Designing a minibinder against an Arm DNA-binding domain

Target, from an Arm DNA-binding domain-containing protein of Prevotella intermedia: MEITGLHRRDKALYVLLLIESENGGLNFSLPMSVKEKRNYENRMKFMQNKYNLIYHALNGDKASAPRLEDPEIRRPIISNIRRCINKMSDVLHNVNDYNVSKNSYGNFCVNIPLENVLVREYGNERENVPIRKSLVFNKIRVV

Starting design, a 74-residue minibinder: MLFVYIKPPGELSPEELARLLDFFEERAERELRDDPELRREALANIRRARESGEKPRIDISRNPPILVSPSRSQ

The two are predicted to dock like this:
């Protein structure tokens, strides 16, 4: 392993965190009652659908997208994101904002303002556009 | 294919910018030996950032992430 960066599954989760942090972050908390189970299942389903759209946008096969509900899959992804960001701790003035943290609700988040995130889609376009104007962002909002 | 870039928030002092550029230069030299096209791209972006003094963007869609010049598309 000479993995010095992020795998596709890691990149997809990081992008989802960037997008969803302004909406309270990602909540993986298990349901505490049978009544909460349906809300939990809906929350996981919508989260997974958004992740799958991003994973696909990064050239991943939707049918093989990692299942984020599984902690055996999710925990290594988060750990690898943190490891990659921590390697830049000496040079990034605000490295803690780039890293995966928990907000006051206990949800996973990244504190980079979404206005600082740019994307390029569809190949040879030179112009980076704000992620809010991207096709992947608009697809996530429709799901 | 989706490419994702982060504009570092806030202002970088000249010293902070130099440290950032030195780090990514060393990473490109050390870790991109087996991908000479990406290595060349990374080093060229660093050279342009040193010459311009403009704050670069971080291309997090690359493996590893590299710096890119904000005013150049090539």
């Amino acid at each position: 392993m000479e993995i010095t960066g992020l795998h596709r599954r890691d990149k997809a989760l990081y992008v989802l965190l960037l997008i969803e942090s302004e909406n309270g972050g990602l909540n993986f908390s298990l349901p505490m009652s049978v009544k909460e189970k349906r809300n939990y299942e809906n929350r996981m389903k919508f989260m997974q659908n958004k992740y799958n759209l991003i994973y696909h946008a990064l050239n991943g096969d939707k049918a093989s997208a990692p299942r984020l509900e599984d902690p055996e899959i999710r925990r290594p992804i988060i750990s690898n994101i943190r490891r990659c960001i921590n390697k830049m701790s000496d040079v990034l003035h605000n490295v803690n904002d780039y890293n995966v943290s928990k907000n006051s609700y206990g949800n996973f988040c990244v504190n980079i303002p979404l206005e600082n995130v740019l994307v390029r889609e569809y190949g040879n376009e030179r112009e980076n556009v704000p992620i809010r104007k991207s096709l992947v962002f608009n697809k996530i909002r429709v799901v | 294919m989706l490419f994702v870039y982060i504009k570092p928030p806030g202002e970088l002092s000249p010293e902070e910018l130099a440290r950032l550029l030195d780090f990514f230069e060393e990473r490109a030299e050390r870790e991109l030996r087996d991908d000479p096209e990406l290595r060349r791209e990374a080093l060229a972006n660093i050279r342009r950032a040193r010459e311009s003094g403009e704050k670069p963007r971080i291309d997090i869609s690359r493996n590893p992430p590299i710096l890119v010049s904000p005013s150049r598309s090539q």

The binder's first strand and its flanking residues hydrogen-bond to the target's backbone at Asn116, Leu118 and Arg120. Its first helix covers target Met88 and Val91, and a later loop reaches target Gly5, Lys11 and Tyr14. All structures here are computed, and every gain, loss or tie in binding is a calculation rather than a measurement. Substitutions are always in the binder, and each candidate is built on and compared with the current lead, initially the starting design.

What happens with Glu31Arg and Asn63Tyr?

Prediction: The candidate is predicted to bind far worse. Glu31 rests against target Thr4, whereas Arg31 finds no lasting partner. Asn63 hydrogen-bonds to the backbone of target Gly5; the larger Tyr63 bonds to Thr4 instead and lies against both. The binder also shifts position, so the new bonds may come at the expense of the overall fit.

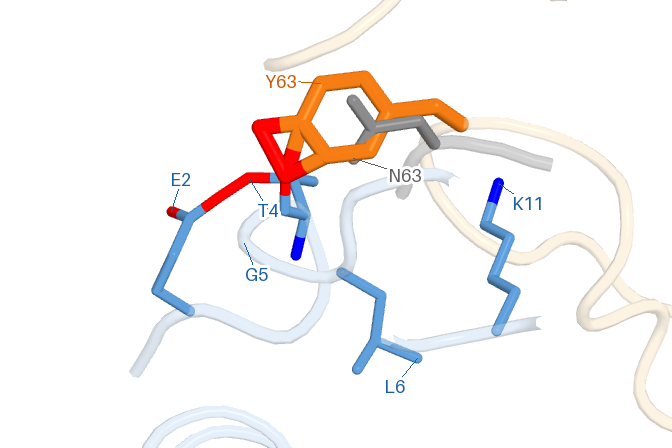
Asn63Tyr near target Thr4 and Gly5, with the old side chain gray, the new one orange and target residues blue. Throughout, dashed lines are the polar contacts of just the one model drawn; the text goes by what most predictions agree on, which may be fewer bonds.

How does the design respond to Phe24Asn with Ile60Met?

Prediction: Predicted binding is greatly reduced. In the lead, Phe24 lies against target Met88 and Ile60 against target Tyr14, but the candidate cannot be placed reliably. Polar asparagine may cover methionine poorly, and flexible methionine may not fill the space of a branched isoleucine.

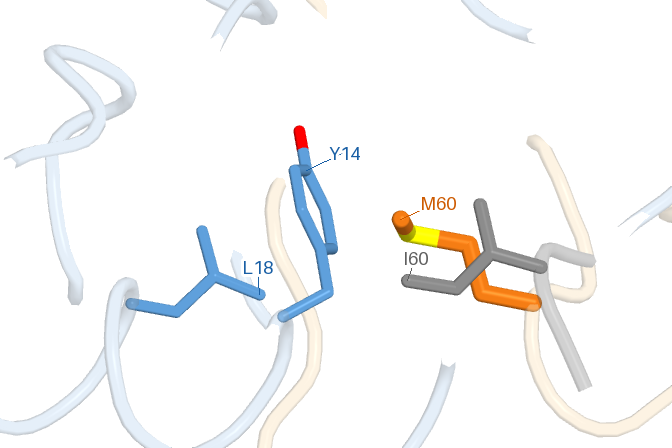
Ile60Met, laid onto the earlier pose, with target Tyr14 and Leu18.

What about Met1Ile together with Ile60Gly?

Prediction: This candidate is much less likely to bind, by the model, and its position is uncertain. Met1 normally touches target Asn59. Glycine at 60 removes the side chain that meets target Tyr14 and loosens the loop, a plausible cause, though the two substitutions cannot be separated.

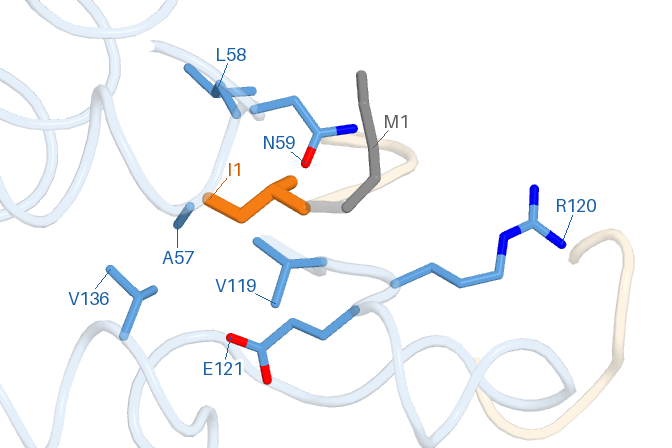
Met1Ile with target Ala57, Leu58 and Asn59.

Where do Pro9Phe and Ile58Lys take the design?

Prediction: The modelled interface deteriorates sharply, leaving no dependable arrangement. Pro9 and Ile58 both contact target Tyr98, and Pro9 also meets target Ile112. A bulky ring and a new charge arriving together may disrupt this nonpolar cluster.

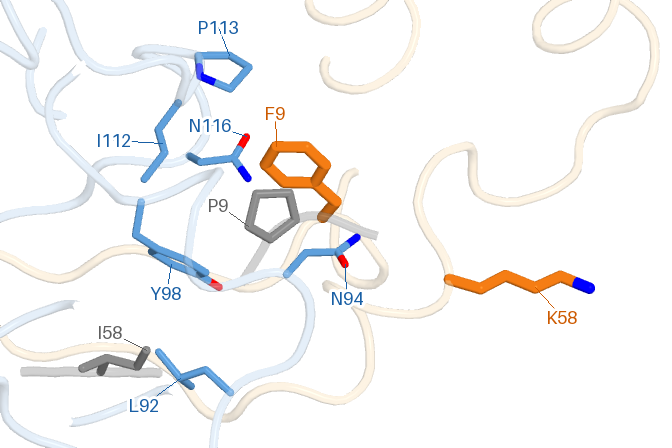
Pro9Phe and Ile58Lys around target Leu92, Tyr98 and Ile112.

What follows from Phe3Gln and Ser61Asp?

Prediction: The pair is predicted to impair binding severely. Gln3 keeps the backbone bond to target Arg120 but loses the packing that phenylalanine provides. Asp61, like serine, bonds through its backbone to target Lys11, and forms no salt bridge. Elsewhere, contacts with target Val119 and His93 give way to others with Leu58 and Tyr14. These modest differences do not explain so large a drop.

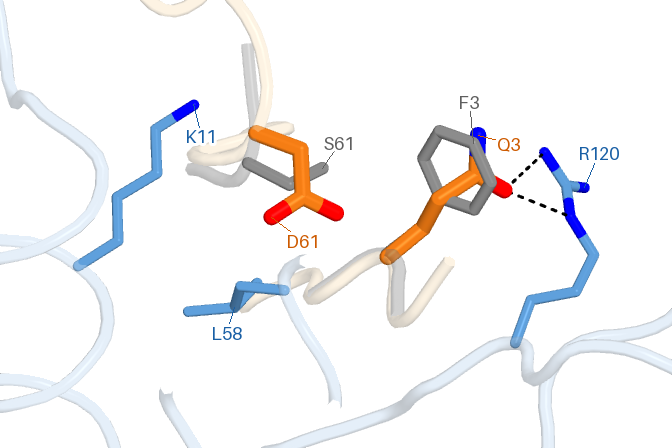
Phe3Gln and Ser61Asp with target Arg120 and Lys11.

How do Asn63Gly and Pro65Ile fare?

Prediction: The modelled interface improves, and this candidate becomes the current lead. Position 63 trades its bond to target Gly5 for a backbone bond to target Lys11. Pro65 only grazes target Thr4 and Gly5, and Ile65 has no steady partner. The neighbours gain: binder Pro64 now makes a backbone bond with target Leu6, and binder Ile66 nestles against the same residue.

Adding glycine and removing proline both free the backbone, which may let the loop settle better. The gain comes despite lost contacts with target His93, Tyr98 and Val119, and despite binder Arg27 approaching the similarly charged target Lys87.

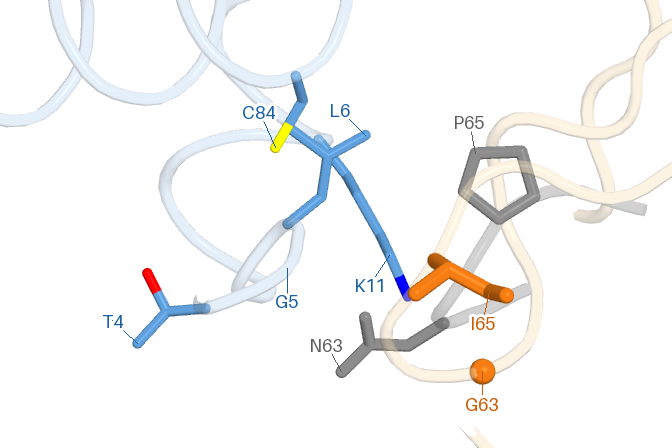
Asn63Gly and Pro65Ile with target Gly5, Leu6 and Lys11.

With that loop in place, what do Phe24Leu and Ile66Lys do?

Prediction: They are predicted to impair binding greatly, and no trustworthy complex emerges. Phe24 and Ile66 share target Met88, with Ile66 also reaching target Leu6. Shrinking one and charging the other probably spoils a hydrophobic patch.

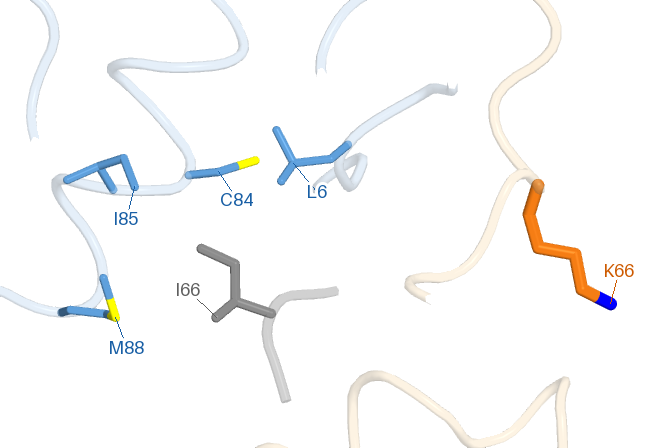
Ile66Lys, laid onto the earlier pose, with target Leu6, Cys84, Ile85 and Met88.

What is the effect of Ile60Val plus Arg62Lys?

Prediction: The candidate is far less likely to bind, by the model, which cannot settle on a placement. Arg62 only brushes target Lys11, and lysine keeps its charge. Valine shortens the side chain against target Tyr14 by one carbon. With the methionine and glycine results, this suggests a need for isoleucine's particular shape, although each test includes another substitution.

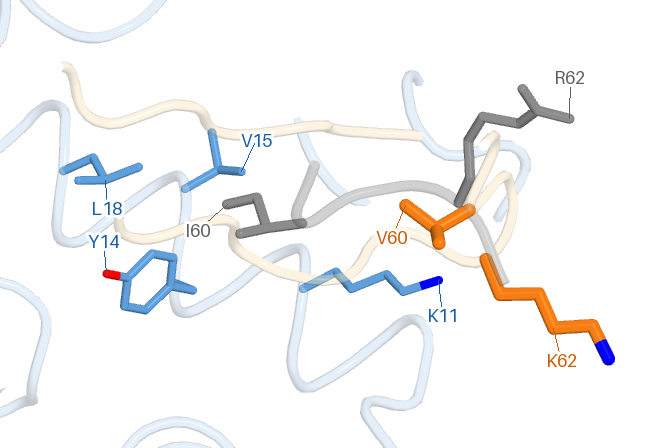
Ile60Val and Arg62Lys, laid onto the earlier pose, with target Lys11, Tyr14 and Leu18.

How does Val4Phe combine with Glu31Ser?

Prediction: Predicted binding is reduced. Val4 contacts target Val15 and Val119, and Phe4 extends this to Leu58, Ile131 and Val136. Position 31 goes from no stable contact to grazing target Ile3. Meanwhile binder Leu2 loses target Leu58, and Gly63 loses its bond to target Lys11. The ring may gain its contacts by displacing its neighbours.

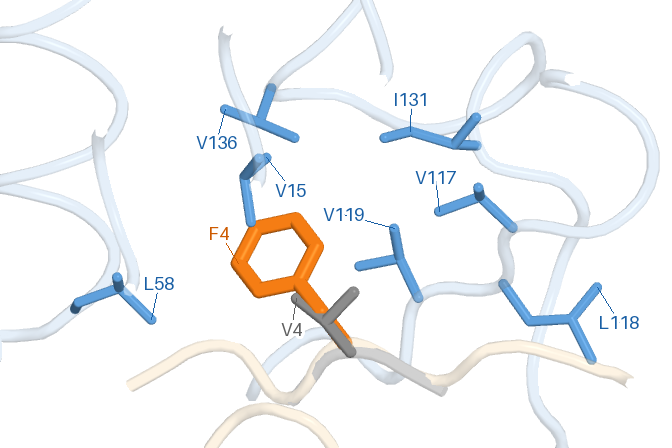
Val4Phe among target Val15, Leu58, Val119, Ile131 and Val136.

What comes of Pro8Glu with Arg57Leu?

Prediction: The design is predicted to bind worse. Pro8 skims target Tyr98 and Asn116, and Glu8 is similarly marginal beside Leu92, His93 and Tyr98. Leu57 meets target Leu118 just as arginine does. Binder Lys7 stops packing against target Asn116, and the bond from Gly63 to target Lys11 disappears. Proline's rigidity may help position the end of the strand.

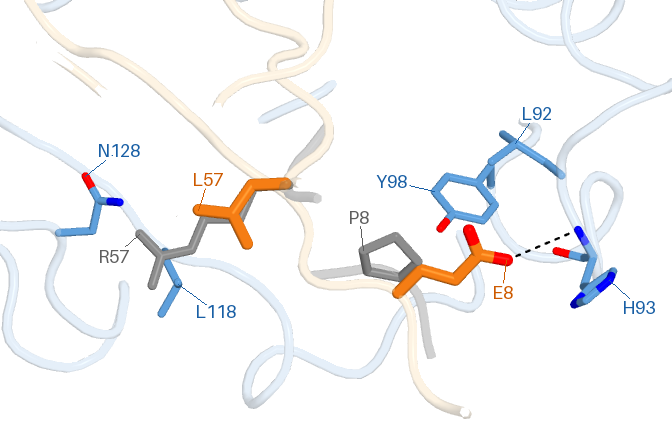
Pro8Glu and Arg57Leu with target His93, Tyr98 and Leu118.

What if Phe3Gln is paired with Lys7Asn?

Prediction: Predicted binding is essentially unchanged, and the current lead stays. Gln3 keeps both the backbone bond and the packing with target Arg120. Asn7 retains the backbone bonds to target Asn116 but gives up lysine's packing there and on Leu118. The binder loop loses its holds on target Leu6 and Lys11, while Ile65 gains target Met88 and Met1 gains target Leu58.

Backbone pairing seems to matter more than the side chains at 3 and 7. This casts suspicion on Ser61Asp in the earlier Phe3Gln candidate, though that was built on a different lead.

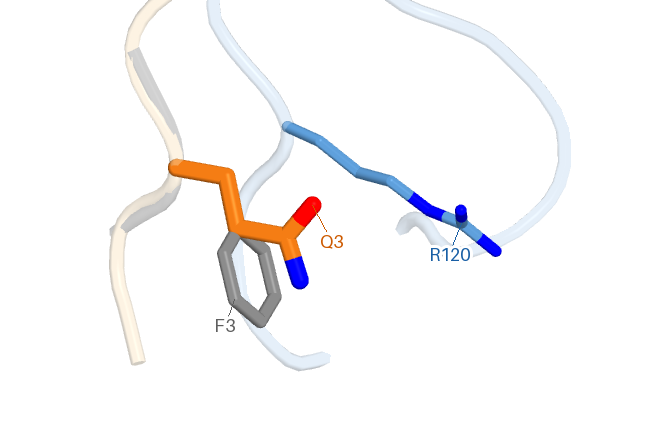
Phe3Gln beside target Arg120.

How does the design take Ile6Val and Ser61Gln?

Prediction: The modelled interface deteriorates badly, with no reliable binding position. In the lead, Ile6 lies against target Tyr98 and the backbone of Ser61 bonds to target Lys11. Valine may leave a gap, or the loop may favor a small residue at 61, which would also fit the aspartate result.

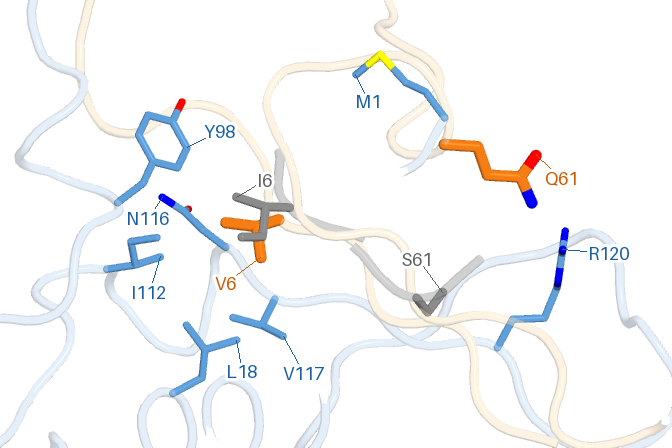
Ile6Val and Ser61Gln, with target residues including Leu18, Tyr98 and Val117.

What do Phe23Tyr and Glu31Thr bring?

Prediction: Predicted binding is sharply reduced, and the complex is poorly defined. Phe23 sits against target Lys87, Met88 and Val91, while Glu31 has no consistent partner. Tyrosine's hydroxyl may be hard to accommodate on that largely nonpolar surface, and threonine is also less suited to a helix than glutamate.

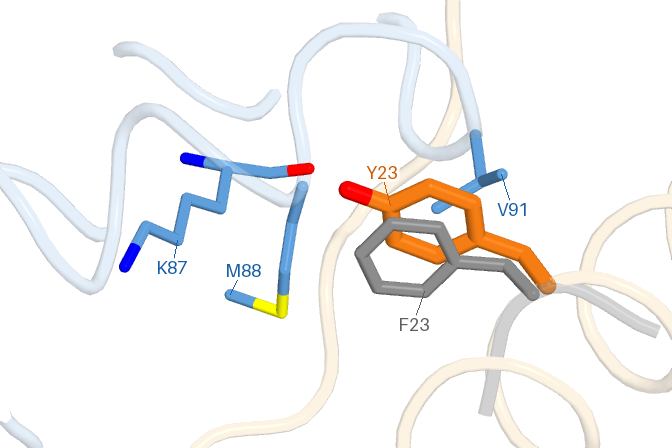
Phe23Tyr, laid onto the earlier pose, with target Lys87, Met88 and Val91.

And Phe23Tyr alongside Glu11Met?

Prediction: This candidate is also predicted to bind much worse, again without a credible placement. Binder Glu11 makes only glancing contact with target His93. The shared substitution, at the well-packed Phe23, is therefore the likelier cause, though it is never tested alone.

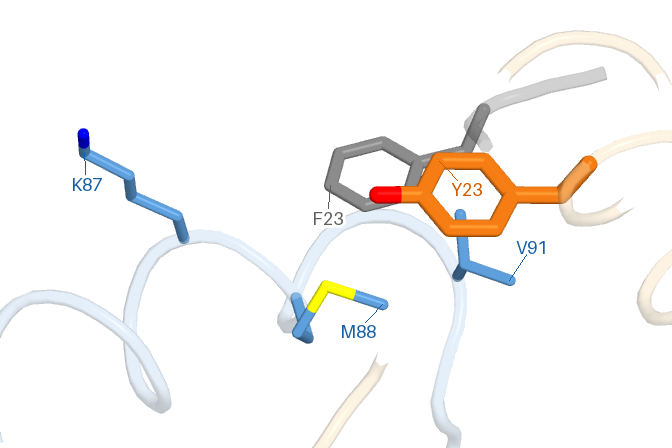
Phe23Tyr beside target Lys87, Met88 and Val91.

What results from Leu20Ile and Glu31Phe?

Prediction: By the model, the design is much less likely to bind, and its orientation is unresolved. Leu20 contacts target Leu92 in the current lead, and isoleucine branches closer to the backbone, which may upset the helix or its packing. Every candidate replacing Glu31 fares worse, but always with a second change, and that residue's sparse contacts offer no explanation.

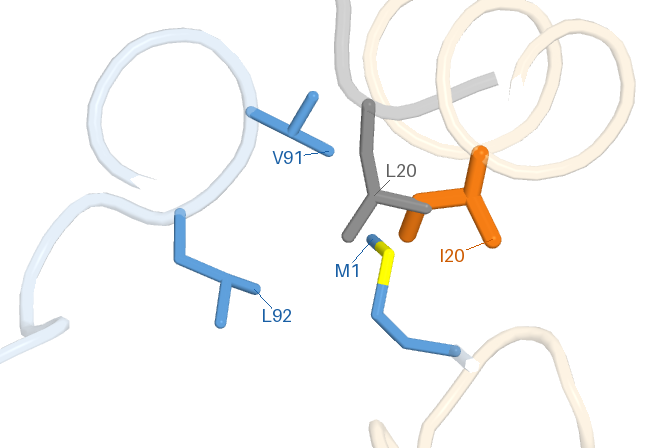
Leu20Ile with target Val91 and Leu92.

How about Phe24His with Pro64Trp?

Prediction: The pair is predicted to impair binding heavily, and the model finds no convincing fit. Histidine, like asparagine and leucine, offers less hydrophobic surface than Phe24 does to target Met88. Tryptophan replaces the compact proline whose backbone bonds to target Leu6, and may distort that loop.

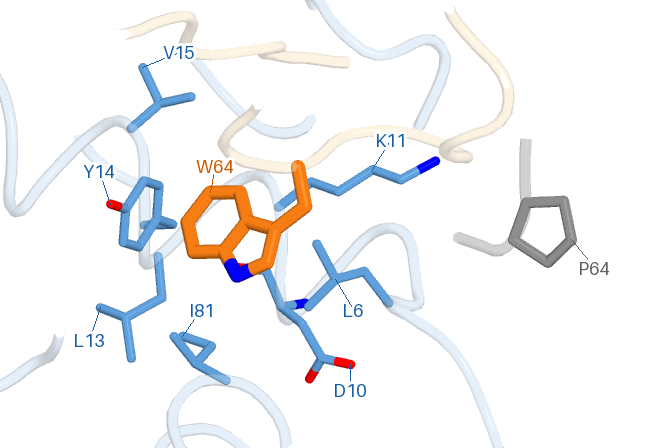
Pro64Trp, laid onto the earlier pose, near target Leu6, Lys11 and Tyr14.

What happens when Met1Ser accompanies Pro9Leu?

Prediction: The modelled interface deteriorates greatly. Ser1 exchanges methionine's contact with target Asn59 for a backbone bond to target Tyr122. Where Pro9 touches only target Ile112, Leu9 adds Asp97, Tyr98 and Asn116, with backbone bonds to Asn94 and Tyr98. However, binder Pro64 and Ile66 both release target Leu6, and Phe23 leaves target Lys87. Local gains may be pulling the binder away elsewhere, but the contacts do not account for the size of the loss.

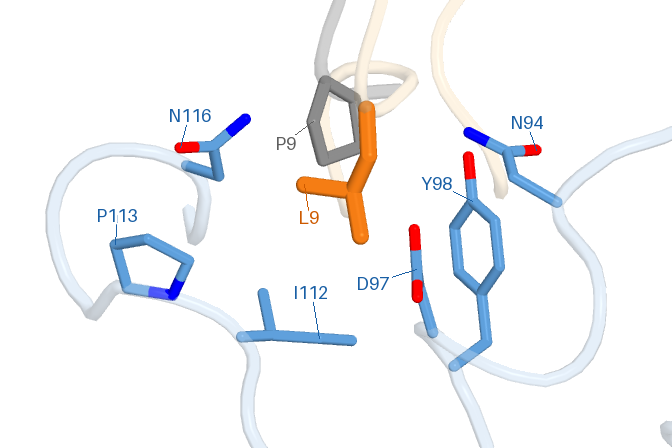
Pro9Leu with target Asn94, Asp97, Tyr98 and Ile112.

What do Pro9Lys and Asp59Glu do?

Prediction: The candidate is predicted to bind better and becomes the current lead. Lys9 trades proline's contact with target Ile112 for a salt bridge to target Asp97 and a backbone bond to Tyr98. Neither residue at 59 makes steady target contact. Binder Ile6 moves from target Tyr98 to Leu18, Ile66 exchanges target Leu6 for Cys84, and Val4 loses target Val119.

Leucine at 9 also bonds to Tyr98, so the charge pairing, which neither leucine nor phenylalanine can offer, is the likelier advantage. A contribution from Glu59 cannot be excluded.

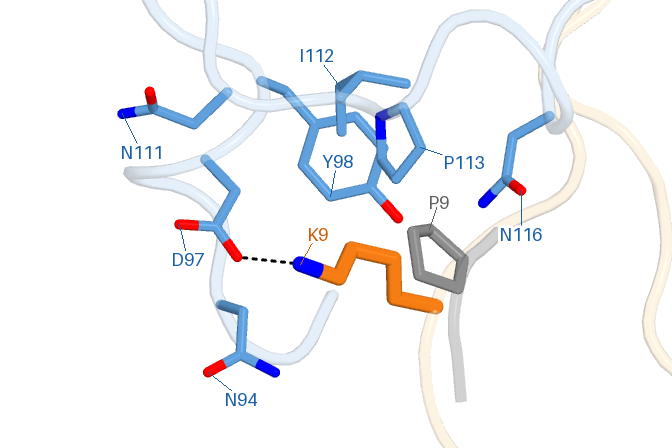
Pro9Lys with target Asp97, Tyr98 and Ile112.

The best design overall carries Pro9Lys, Asp59Glu, Asn63Gly and Pro65Ile. It is predicted to bind far better than the start, with a confidently modelled interface.

Final design: MLFVYIKPKGELSPEELARLLDFFEERAERELRDDPELRREALANIRRARESGEKPRIEISRGPIILVSPSRSQ

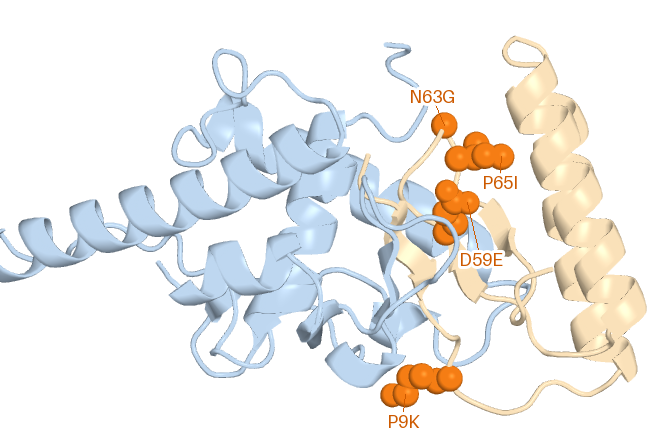
The final complex, with the target pale blue, the binder pale orange and side chains that differ from the start as orange spheres.

What does this target want from a binder? The predictions favor an extended segment whose backbone, at binder positions 2, 3, 5 and 7, pairs with target Ala57, Arg120, Leu118 and Asn116. Positions 3 and 7 tolerate polar side chains, while Leu2, Val4 and Ile6 supply aliphatic packing. Just beyond, a positive residue at 9 suits target Asp97.

They also favor closely fitted hydrophobic side chains: Leu20, Phe23, Phe24 and Ile66 over the target helix around Met88 and the adjoining Val91, Ile58 against target Leu92 and Tyr98, and Ile60 against target Tyr14. A loop with Ser61, Gly63, Pro64 and Ile65 presents its backbone to target Lys11 and Leu6.

Since substitutions come in pairs, each preference is an inference. The predictions argue against charge or polarity in the hydrophobic patches, bulky rings at 4, 9, 63 or 64, and even conservative swaps at 20, 23, 24 or 60. Extra local contacts are best not bought by loosening the rest of the interface.